# Remodelling a nanobody interface on a YqcC family protein

The surface covered by this binder is mostly helical and mostly greasy: alanines, a methionine and large aromatic residues, edged by a few charged and polar groups. The target is a YqcC family protein from Bacteria, and the binder is a nanobody of 125 residues, which meets it with all three variable loops (CDR1 to CDR3) and part of its framework. Every structure here, and every gain, loss or tie, is a computed estimate and not a laboratory measurement.

Target sequence: MTTRNPREQLEMIETELRHLGLLAGPIQPAEIVSSAFGMAAMSFEQWLVKVFLPRAYEASYKNQWPPQSQVGIAAIRNFDGQDEYASLVTLLCEFDQIAEAYSRQYATT

Starting binder sequence: EVQLQASGGGFVQPGGSLRLSCAASGYTSSIFAIGWFRQAPGKEREFVSAISNIWPIETYYADSVKGRFTISRDNSKNTVYLQMNSLRAEDTATYYCAPLYFTRGGFRPEEYDYWGQGTQVTVSS

Predicted structure:
């Protein structure tokens, strides 16, 4: 079992998002939702691509990780019964573990 | 099961400020965000603001309140706040807080069956 650093894990997540057809082209800055229509139009898959991934890459360049990460739990619930997303769910669950471990490593005063 | 309690409404003059509170109890790890919605008499309920419950933490604002309202979260109190500045008569409404869940088509607040009593905000000279 190879333990990846958080950026390596994000690269694997990005690759899987592209394989699934959910992400094309360069990663754009995180999207800000400003209305009820924006909230209604943003699925979990869109949130992963438009918000999570750009913010997580930003965090990887700053080594600033959350003490708790729950994107894997969210993925399990949102992709329940959808086998085509199983690899993505696994990668996101692994990201939670990796990010939390790195948060502890870099949480010095 | 999460329970949300909105409070902090009142009467204010135009240009005034008010802070609403949404206290959460119960297990919250399954919700995407906590959102504020409002409904004036004779109008449909509309989105006001939301703050993420999961990292990365993001804030969301309706265009009509952007720059005037600020949403924030105090995790030690399990409470979300809506700071409302530069209030206008058009902000008069009952304000509700509600959990937001991801769907395939995004969140649709009209499908949420129970909104609680809300808290009244009245902006009048």
């Amino acid at each position: 079992m190879t333990t990846r650093n958080p950026r390596e894990q994000l690269e694997m997540i990005e690759t899987e998002l592209r394989h699934l057809g959910l992400l094309a082209g360069p990663i754009q800055p995180a999207e800000i939702v400003s209305s009820a229509f924006g909230m209604a139009a943003m699925s979990f898959e869109q949130w992963l691509v438009k918000v999570f991934l750009p913010r997580a890459y930003e965090a990887s360049y700053k080594n600033q990780w959350p003490p708790q990460s729950q994107v894997g739990i969210a993925a399990i619930r949102n992709f329940d019964g959808q086998d085509e997303y199983a690899s993505l769910v696994t990668l996101l669950c692994e990201f939670d573990q990796i990010a939390e471990a790195y948060s502890r490593q870099y949480a010095t005063t | 099961e999460v329970q949300l309690q909105a409070s902090g409404g009142g009467f204010v003059q135009p240009g005034g400020s008010l802070r609403l509170s949404c206290a959460a109890s119960g297990y919250t790890s399954s919700i995407f965000a906590i959102g504020w919605f409002r409904q004036a008499p004779g109008k449909e309920r509309e989105f006001v603001s939301a703050i993420s419950n999961i990292w990365p933490i993001e804030t969301y604002y309706a265009d009509s309140v952007k720059g005037r309202f600020t949403i924030s979260r105090d995790n030690s109190k399990n409470t979300v706040y809506l700071q409302m500045n530069s209030l206008r008569a058009e902000d008069t409404a009952t304000y509700y807080c509600a959990p937001l869940y991801f769907t395939r088509g995004g969140f649709r607040p009209e499908e949420y069956d129970y909104w609680g009593q809300g808290t009244q905000v009245t902006v009048s000279s």

Residues are numbered sequentially along each chain, not by an antibody scheme. In the starting model, binder W55 and P56 in CDR2 cover target W47, F52, A56 and P66, while binder E58 forms a salt bridge with target R55. Binder F32 (CDR1) and F47 (framework) lie against target M39. Binder F102 (CDR3) sits on target S43, F44 and W47, and its neighbour R104 pairs with target E45. Each round below tests edits on the parent, meaning the best design so far.

## CDR2 and CDR3 over the aromatic face

The I54→V, W55→F, R104→S variant is expected to show weaker predicted binding than the parent, which is kept. Before the edits, binder I54 packs against target W47, W55 spans six target residues from F52 to F95, and R104 pairs with target E45. Afterwards V54 rests on target Q70 instead, F55 loses W65 and F95, and S104 only grazes N78. A likely reason is that the smaller side chains bury less nonpolar surface while serine cannot replace the salt bridge, though the round cannot divide the loss among the three.

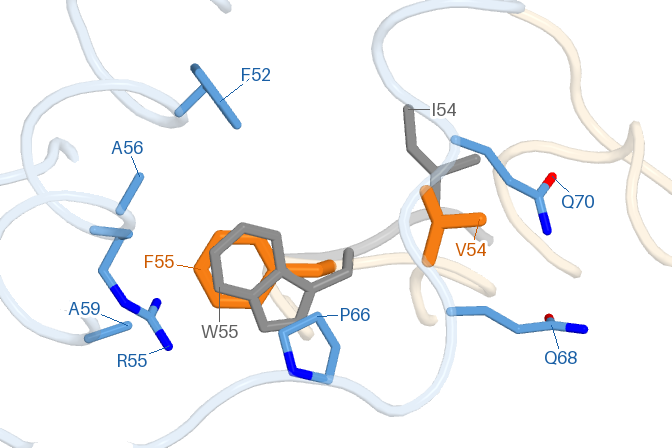
Close-up of I54→V and W55→F near target F52, A56, P66 and Q70, with the old side chains gray, the new ones orange and the target's residues blue. Only one of the repeated predictions is pictured each time, with dashes for its possible hydrogen bonds; the discussion ignores those that don't recur across predictions.

Here's what F32→Y, E58→P and F107→Y do to this binder: together they are predicted to lower affinity by a large margin, so the parent stays. In the parent, F32 packs on target M39 and W47, E58 holds target R55 by charge, and F107 lightly touches target A40. The edited complex has no trustworthy modelled placement, so its new contacts cannot be read. Proline carries no charge to pair with R55, which may contribute, but no edit is isolated.

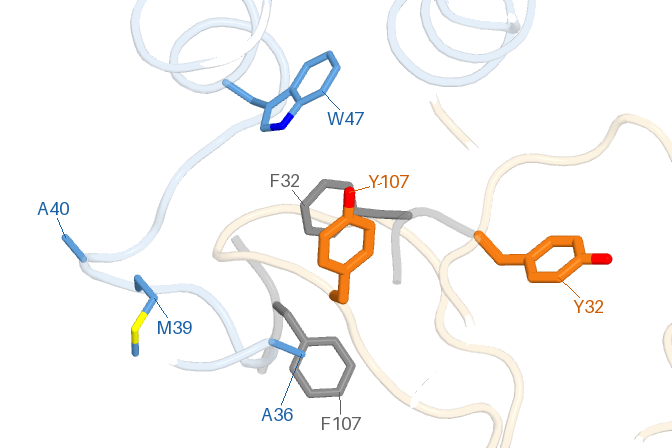
Close-up of F32→Y and F107→Y near target A36, M39, A40 and W47.

A change is made to the binder: W55→F, F102→L and G105→S. The predicted outcome for binding is a decline, and the parent is retained. F55 keeps most of tryptophan's contacts, trading target W65 for S69. L102 still covers target S43, F44 and W47 and adds a hydrogen bond from its backbone to N78, while S105 lightly touches A40. The contact list therefore does not explain the loss. Reduced aromatic surface at 55 and 102 is one possible reason.

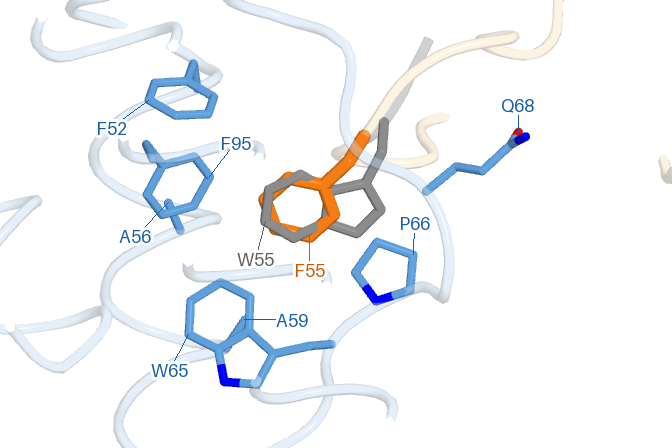
Close-up of W55→F near target F52, A56, A59, W65 and F95.

## Residue 50 in CDR2 and residue 102 in CDR3

The A50→I variant is expected to show predicted binding on par with the parent, and it is not carried forward. Alanine 50 has no steady contact with the target, whereas isoleucine packs on target M39. Elsewhere, binder F37 gains target A36 and binder Y60 gains target I32. Isoleucine suits this nonpolar patch, yet the added contacts bring no predicted gain here, and the model does not show why.

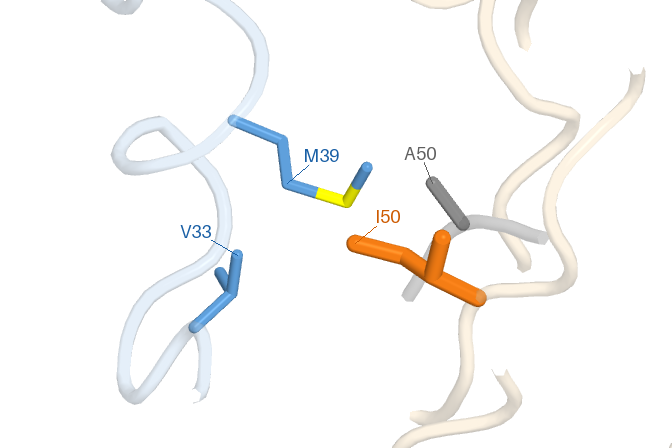
Close-up of A50→I near target V33 and M39.

Here's what F102→W does to this binder: it is predicted to raise affinity, and the edited design becomes the new parent. Phenylalanine 102 lies on target S43, F44 and W47. Tryptophan keeps the two aromatic partners and reaches N78 in place of S43, while binder I54 also picks up target Q70. As this is a single edit, the gain belongs to it, and the larger aromatic surface facing F44 and W47 is a plausible cause.

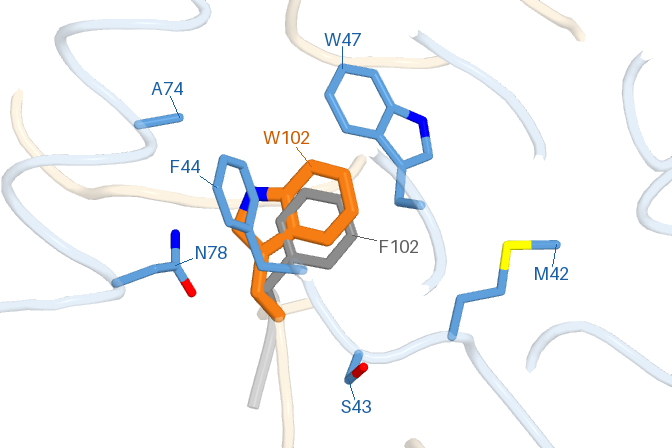
Close-up of F102→W near target S43, F44, W47 and N78.

## CDR1 and the methionine–alanine stretch

A change is made to the binder: F32→H. The predicted outcome for binding is no real change, so the parent remains as it was. In this parent, F32 packs on target W47, and H32 does the same. The binder's R104 loses a side-chain hydrogen bond to the backbone of target N78. Histidine is also aromatic, which may be why it can stand in for phenylalanine beside W47.

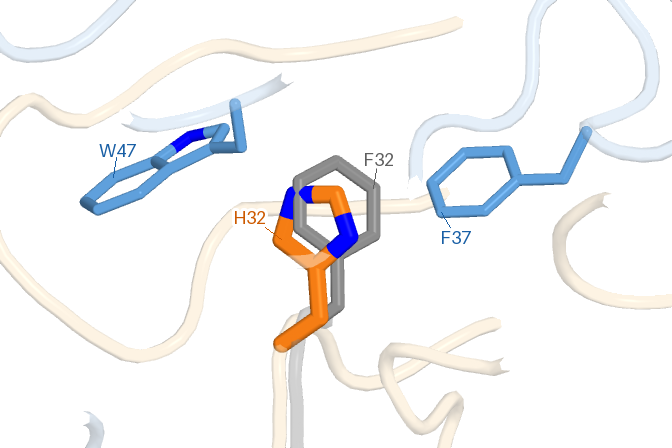
Close-up of F32→H near target F37 and W47.

The S30→L, A50→I, F107→L variant is expected to show stronger predicted binding than the parent, and all three edits are carried forward. S30 had packed on target R77, and L30 now makes light contact with I73 and R77. I50 packs on target A36 and M39, where alanine had no steady contact. L107, replacing a phenylalanine that grazed A41, packs on M39 and A40 and forms a backbone-to-backbone hydrogen bond with A40. The whole pose shifts, drawing binder F47 onto A40 and Y60 onto A36. More nonpolar surface against the alanines and M39 may explain the gain, but the three edits share the credit. I50 alone had been neutral in the original background.

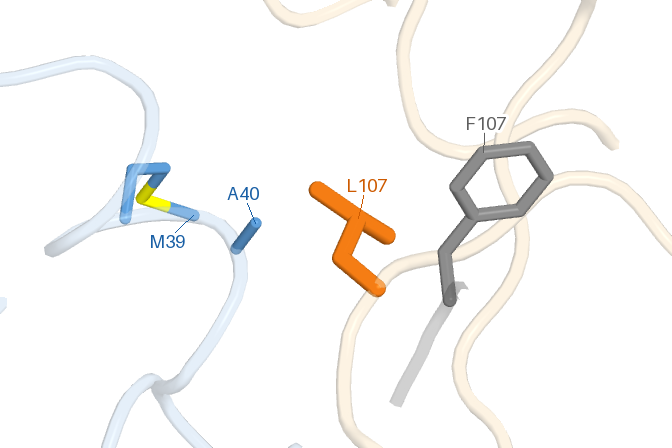
Close-up of F107→L near target M39 and A40, with the old binder laid onto the new pose.

Here's what L30→I, F32→L and I50→L do to this binder: as a set they are predicted to lower affinity, and the parent is kept. I30 packs on target R77, and L32 gains M39 while keeping W47. L50, however, keeps M39 but loses A36. The framework rearranges too: binder F47 moves from A40 to A36, and Y61 gives up its backbone-to-backbone hydrogen bond with A36. All three new residues are still nonpolar, so the loss may come from poorer shape matching, a reading that cannot be pinned to one position.

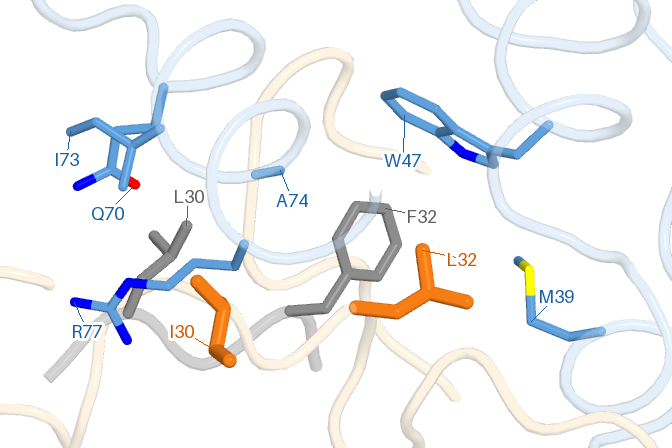
Close-up of L30→I and F32→L near target M39, W47, I73 and R77.

## CDR3 beside the arginine and the alanines

A change is made to the binder: E110→D. The predicted outcome for binding is no real change, and the parent stands. E110 only brushes target R77, and D110 has no steady contact with the target at all. Aspartate keeps the negative charge on a shorter side chain, and since so little contact was there to lose, a neutral result is unsurprising.

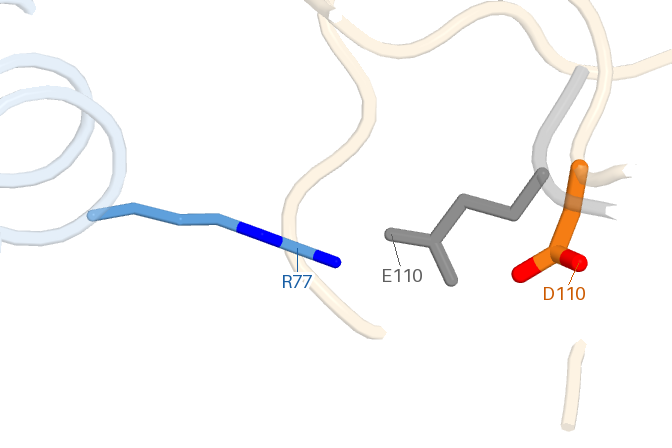
Close-up of E110→D near target R77.

The L30→I, F32→R, L107→K variant is expected to show predicted binding on par with the parent, which is not replaced. I30 touches target R77 lightly, R32 exchanges W47 for M39, and K107 loses both its packing on M39 and A40 and its backbone hydrogen bond with A40. The pose shifts, and binder L100 now packs on M39 while I54 moves from Q70 to V71. Two positive charges enter a largely nonpolar area without a predicted penalty. The contacts do not explain this; opposing effects could be cancelling out.

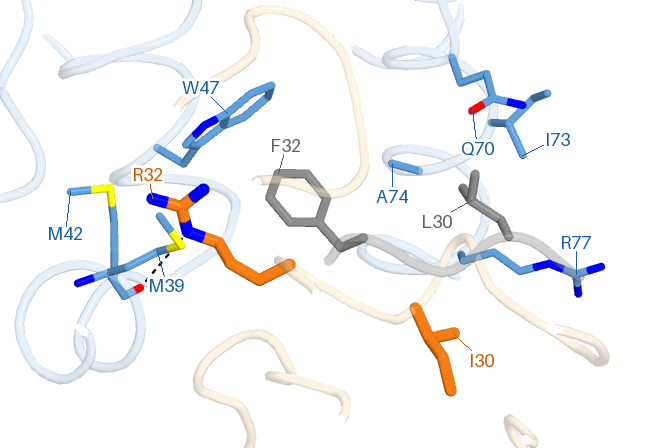
Close-up of L30→I and F32→R near target M39, W47, I73 and R77.

Here's what G106→H does to this binder: it is predicted to lower affinity, so the parent is retained. Glycine 106 sits lightly against target A40 and M42, and histidine lightly against A40 and A41. The larger changes are nearby, where binder F47 loses A40, I50 loses M39 and Y60 loses A36. Histidine's added bulk probably disturbs this close-fitting region, and here the edit stands alone.

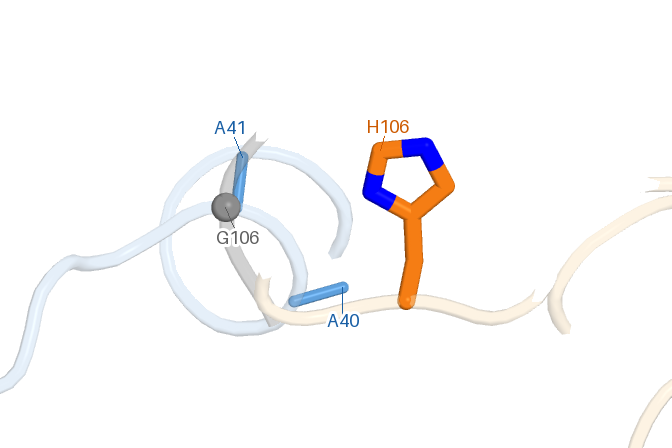
Close-up of G106→H near target A40 and A41, with the old binder laid onto the new pose.

A change is made to the binder: P56→A, L107→D and E110→A. The predicted outcome for binding is a large decline, and the parent is kept. P56 had packed on target W47, F52 and R55, while A56 reaches only P66. D107 leaves M39 and A40 for slight contact with S43 and E45. A110 gains packing and a backbone-to-backbone hydrogen bond with M39, but the pose shifts and other contacts go. An acidic residue close to target E45 is probably unfavourable, though the loss cannot be assigned to that edit alone.

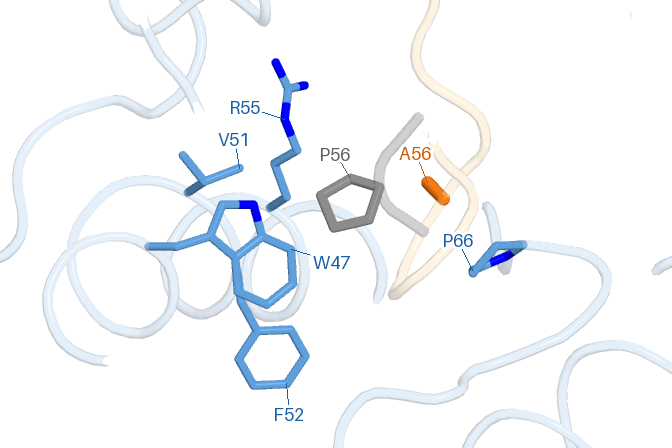
Close-up of P56→A near target W47, F52, R55 and P66.

The W102→F, R104→S, E110→D variant is expected to show stronger predicted binding than the parent, and it becomes the new one. W102 had packed on target M39, S43, F44 and W47, with a side-chain hydrogen bond to the backbone of M42. F102 gives up that bond and M39, but packs on M42 and keeps the other three. Neither R104 nor S104 has a steady contact, and D110 has none either. Binder K66 gains target S35. The contacts do not clearly explain the gain. E110→D was neutral alone on this same parent, so it is unlikely to account for the result by itself; the other two edits remain unseparated.

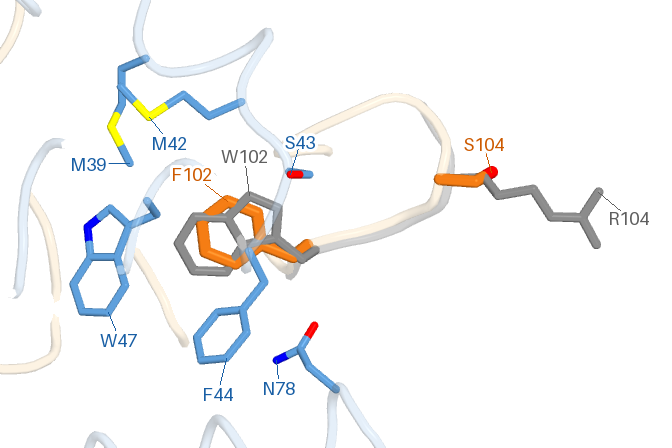
Close-up of W102→F and R104→S near target M39, M42, F44, W47 and N78.

## Where the three loops meet the target

Here's what P56→V, F102→Q and G106→I do to this binder: together they are predicted to lower affinity severely, and the parent stays. P56 packs on target W47, F52 and R55, F102 on M42, S43, F44 and W47, and G106 lies lightly on A40, A41 and M42. No reliable placement emerges for the edited complex, so the replacement contacts are unknown. Glutamine puts a polar, non-aromatic group where F102 met F44 and W47, a plausible but unisolated source of harm.

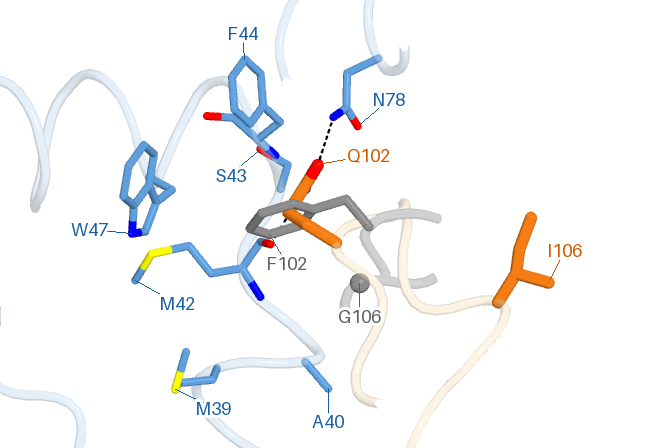
Close-up of F102→Q and G106→I near target A40, M42, F44 and W47.

A change is made to the binder: L30→F. The predicted outcome for binding is a decline, and leucine remains in the parent. In this parent, the backbone of L30 hydrogen-bonds to target R77. F30 loses that bond and packs on I73 instead, while binder Y60 drops its contact with S35. The bulkier aromatic ring may suit this spot less well than leucine does.

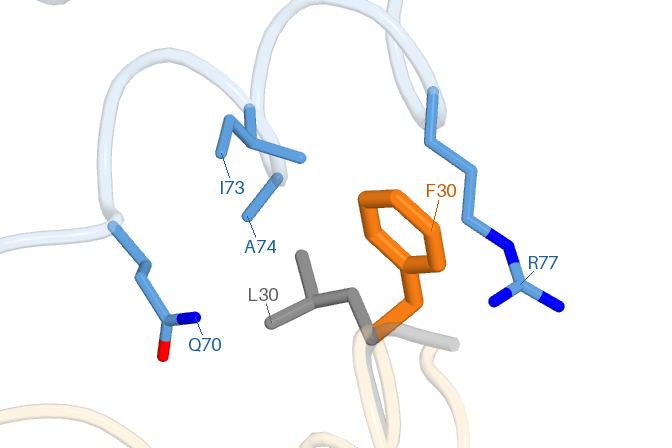
Close-up of L30→F near target I73, A74 and R77.

The I50→A, Y101→R, F102→W variant is expected to show far weaker predicted binding than the parent, which is kept. A50 loses target A36 and M39, and R101 loses the packing that Y101 made on target R77. W102 covers the same four residues as F102. Binder F47 and Y61 also lose contacts with A40 and A36 respectively. Placing arginine near R77 sets like charges close together, a probable contributor, but the effects of the three edits are not separated.

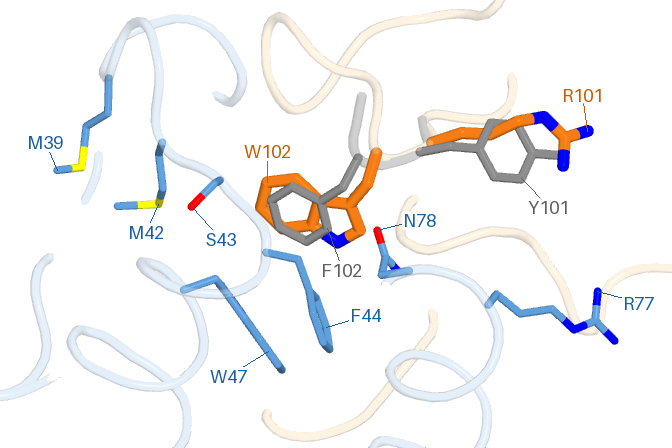
Close-up of Y101→R and F102→W near target M42, F44, W47 and R77.

Here's what L30→S, I50→A and W55→F do to this binder: the set is predicted to lower affinity greatly, so the parent is unchanged. S30 merely grazes target R77, A50 has no steady contact, and F55 touches the same five target residues as W55. Around them, binder F47 leaves A40, Y60 leaves A36, and Y61 loses its backbone bond to A36. The shared loss of nonpolar surface is the likeliest reason, with no way to rank the three edits.

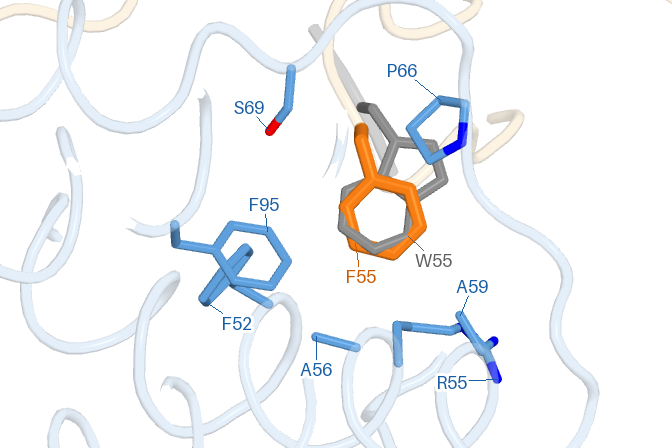
Close-up of W55→F near target F52, A56, A59, P66 and F95.

A change is made to the binder: I54→V. The predicted outcome for binding is a decline, and isoleucine stays. I54 packs on target W47 and Q70, while V54 keeps Q70, gains V71 and loses W47. Binder K66 also loses S35. Valine is one carbon smaller, which may leave W47 less well covered. This time the edit is alone, so the predicted loss is its own.

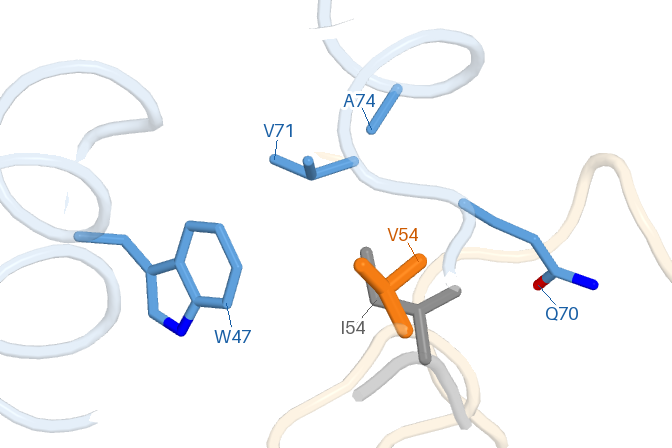
Close-up of I54→V near target W47, Q70 and V71.

## The design left standing

The overall best is the parent from the W102→F, R104→S, E110→D round. Relative to the start it carries L30, I50, S104, L107 and D110, with phenylalanine back at 102. Its interface is modelled with confidence, and its predicted improvement over the starting design is large.

Final binder sequence: EVQLQASGGGFVQPGGSLRLSCAASGYTSLIFAIGWFRQAPGKEREFVSIISNIWPIETYYADSVKGRFTISRDNSKNTVYLQMNSLRAEDTATYYCAPLYFTSGGLRPDEYDYWGQGTQVTVSS

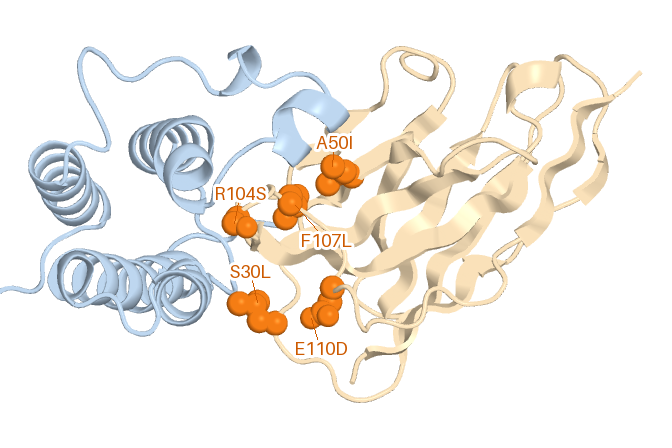
The whole final complex, with the target pale blue, the binder pale orange and the side chains that differ from the start shown as orange spheres.

## What this target wants from a binder

The predictions favor broad nonpolar cover, with aromatic groups over the target's own aromatic residues. At binder position 102, facing F44 and W47, they favor phenylalanine or tryptophan, and the better of the two seems to depend on the surrounding sequence. Leucine and glutamine appear only in losing sets. Position 55 looks best left as tryptophan, since phenylalanine is in a losing set each time, though never tested alone. Position 54 favors isoleucine over valine, a conclusion the single edit supports directly.

Against M39 and the alanines, isoleucine at 50 seems favored within the improved background, though its replacements there came only in sets and it was neutral by itself in the original one. Leucine at 107 belongs to a winning set, but a set containing lysine there held level, so its contacts are not clearly essential; aspartate appears only in a heavy loss. Glycine is favored at 106, where histidine alone did harm. Leucine at 30 is favored over phenylalanine. Position 32 is more forgiving: histidine was neutral alone, and arginine was tolerated within a set.

Near the charged edge, it seems prudent to keep E58 opposite R55 and Y101 beside R77, and to keep P56 over W47 and F52, although each was changed only in company. The pairing of R104 with E45 may be dispensable, since the best design lacks it, and aspartate serves as well as glutamate at 110. What the predictions most consistently disfavor is trimming several nonpolar contacts at once. A longer contact list is not a reliable guide on its own, as more than one round shows.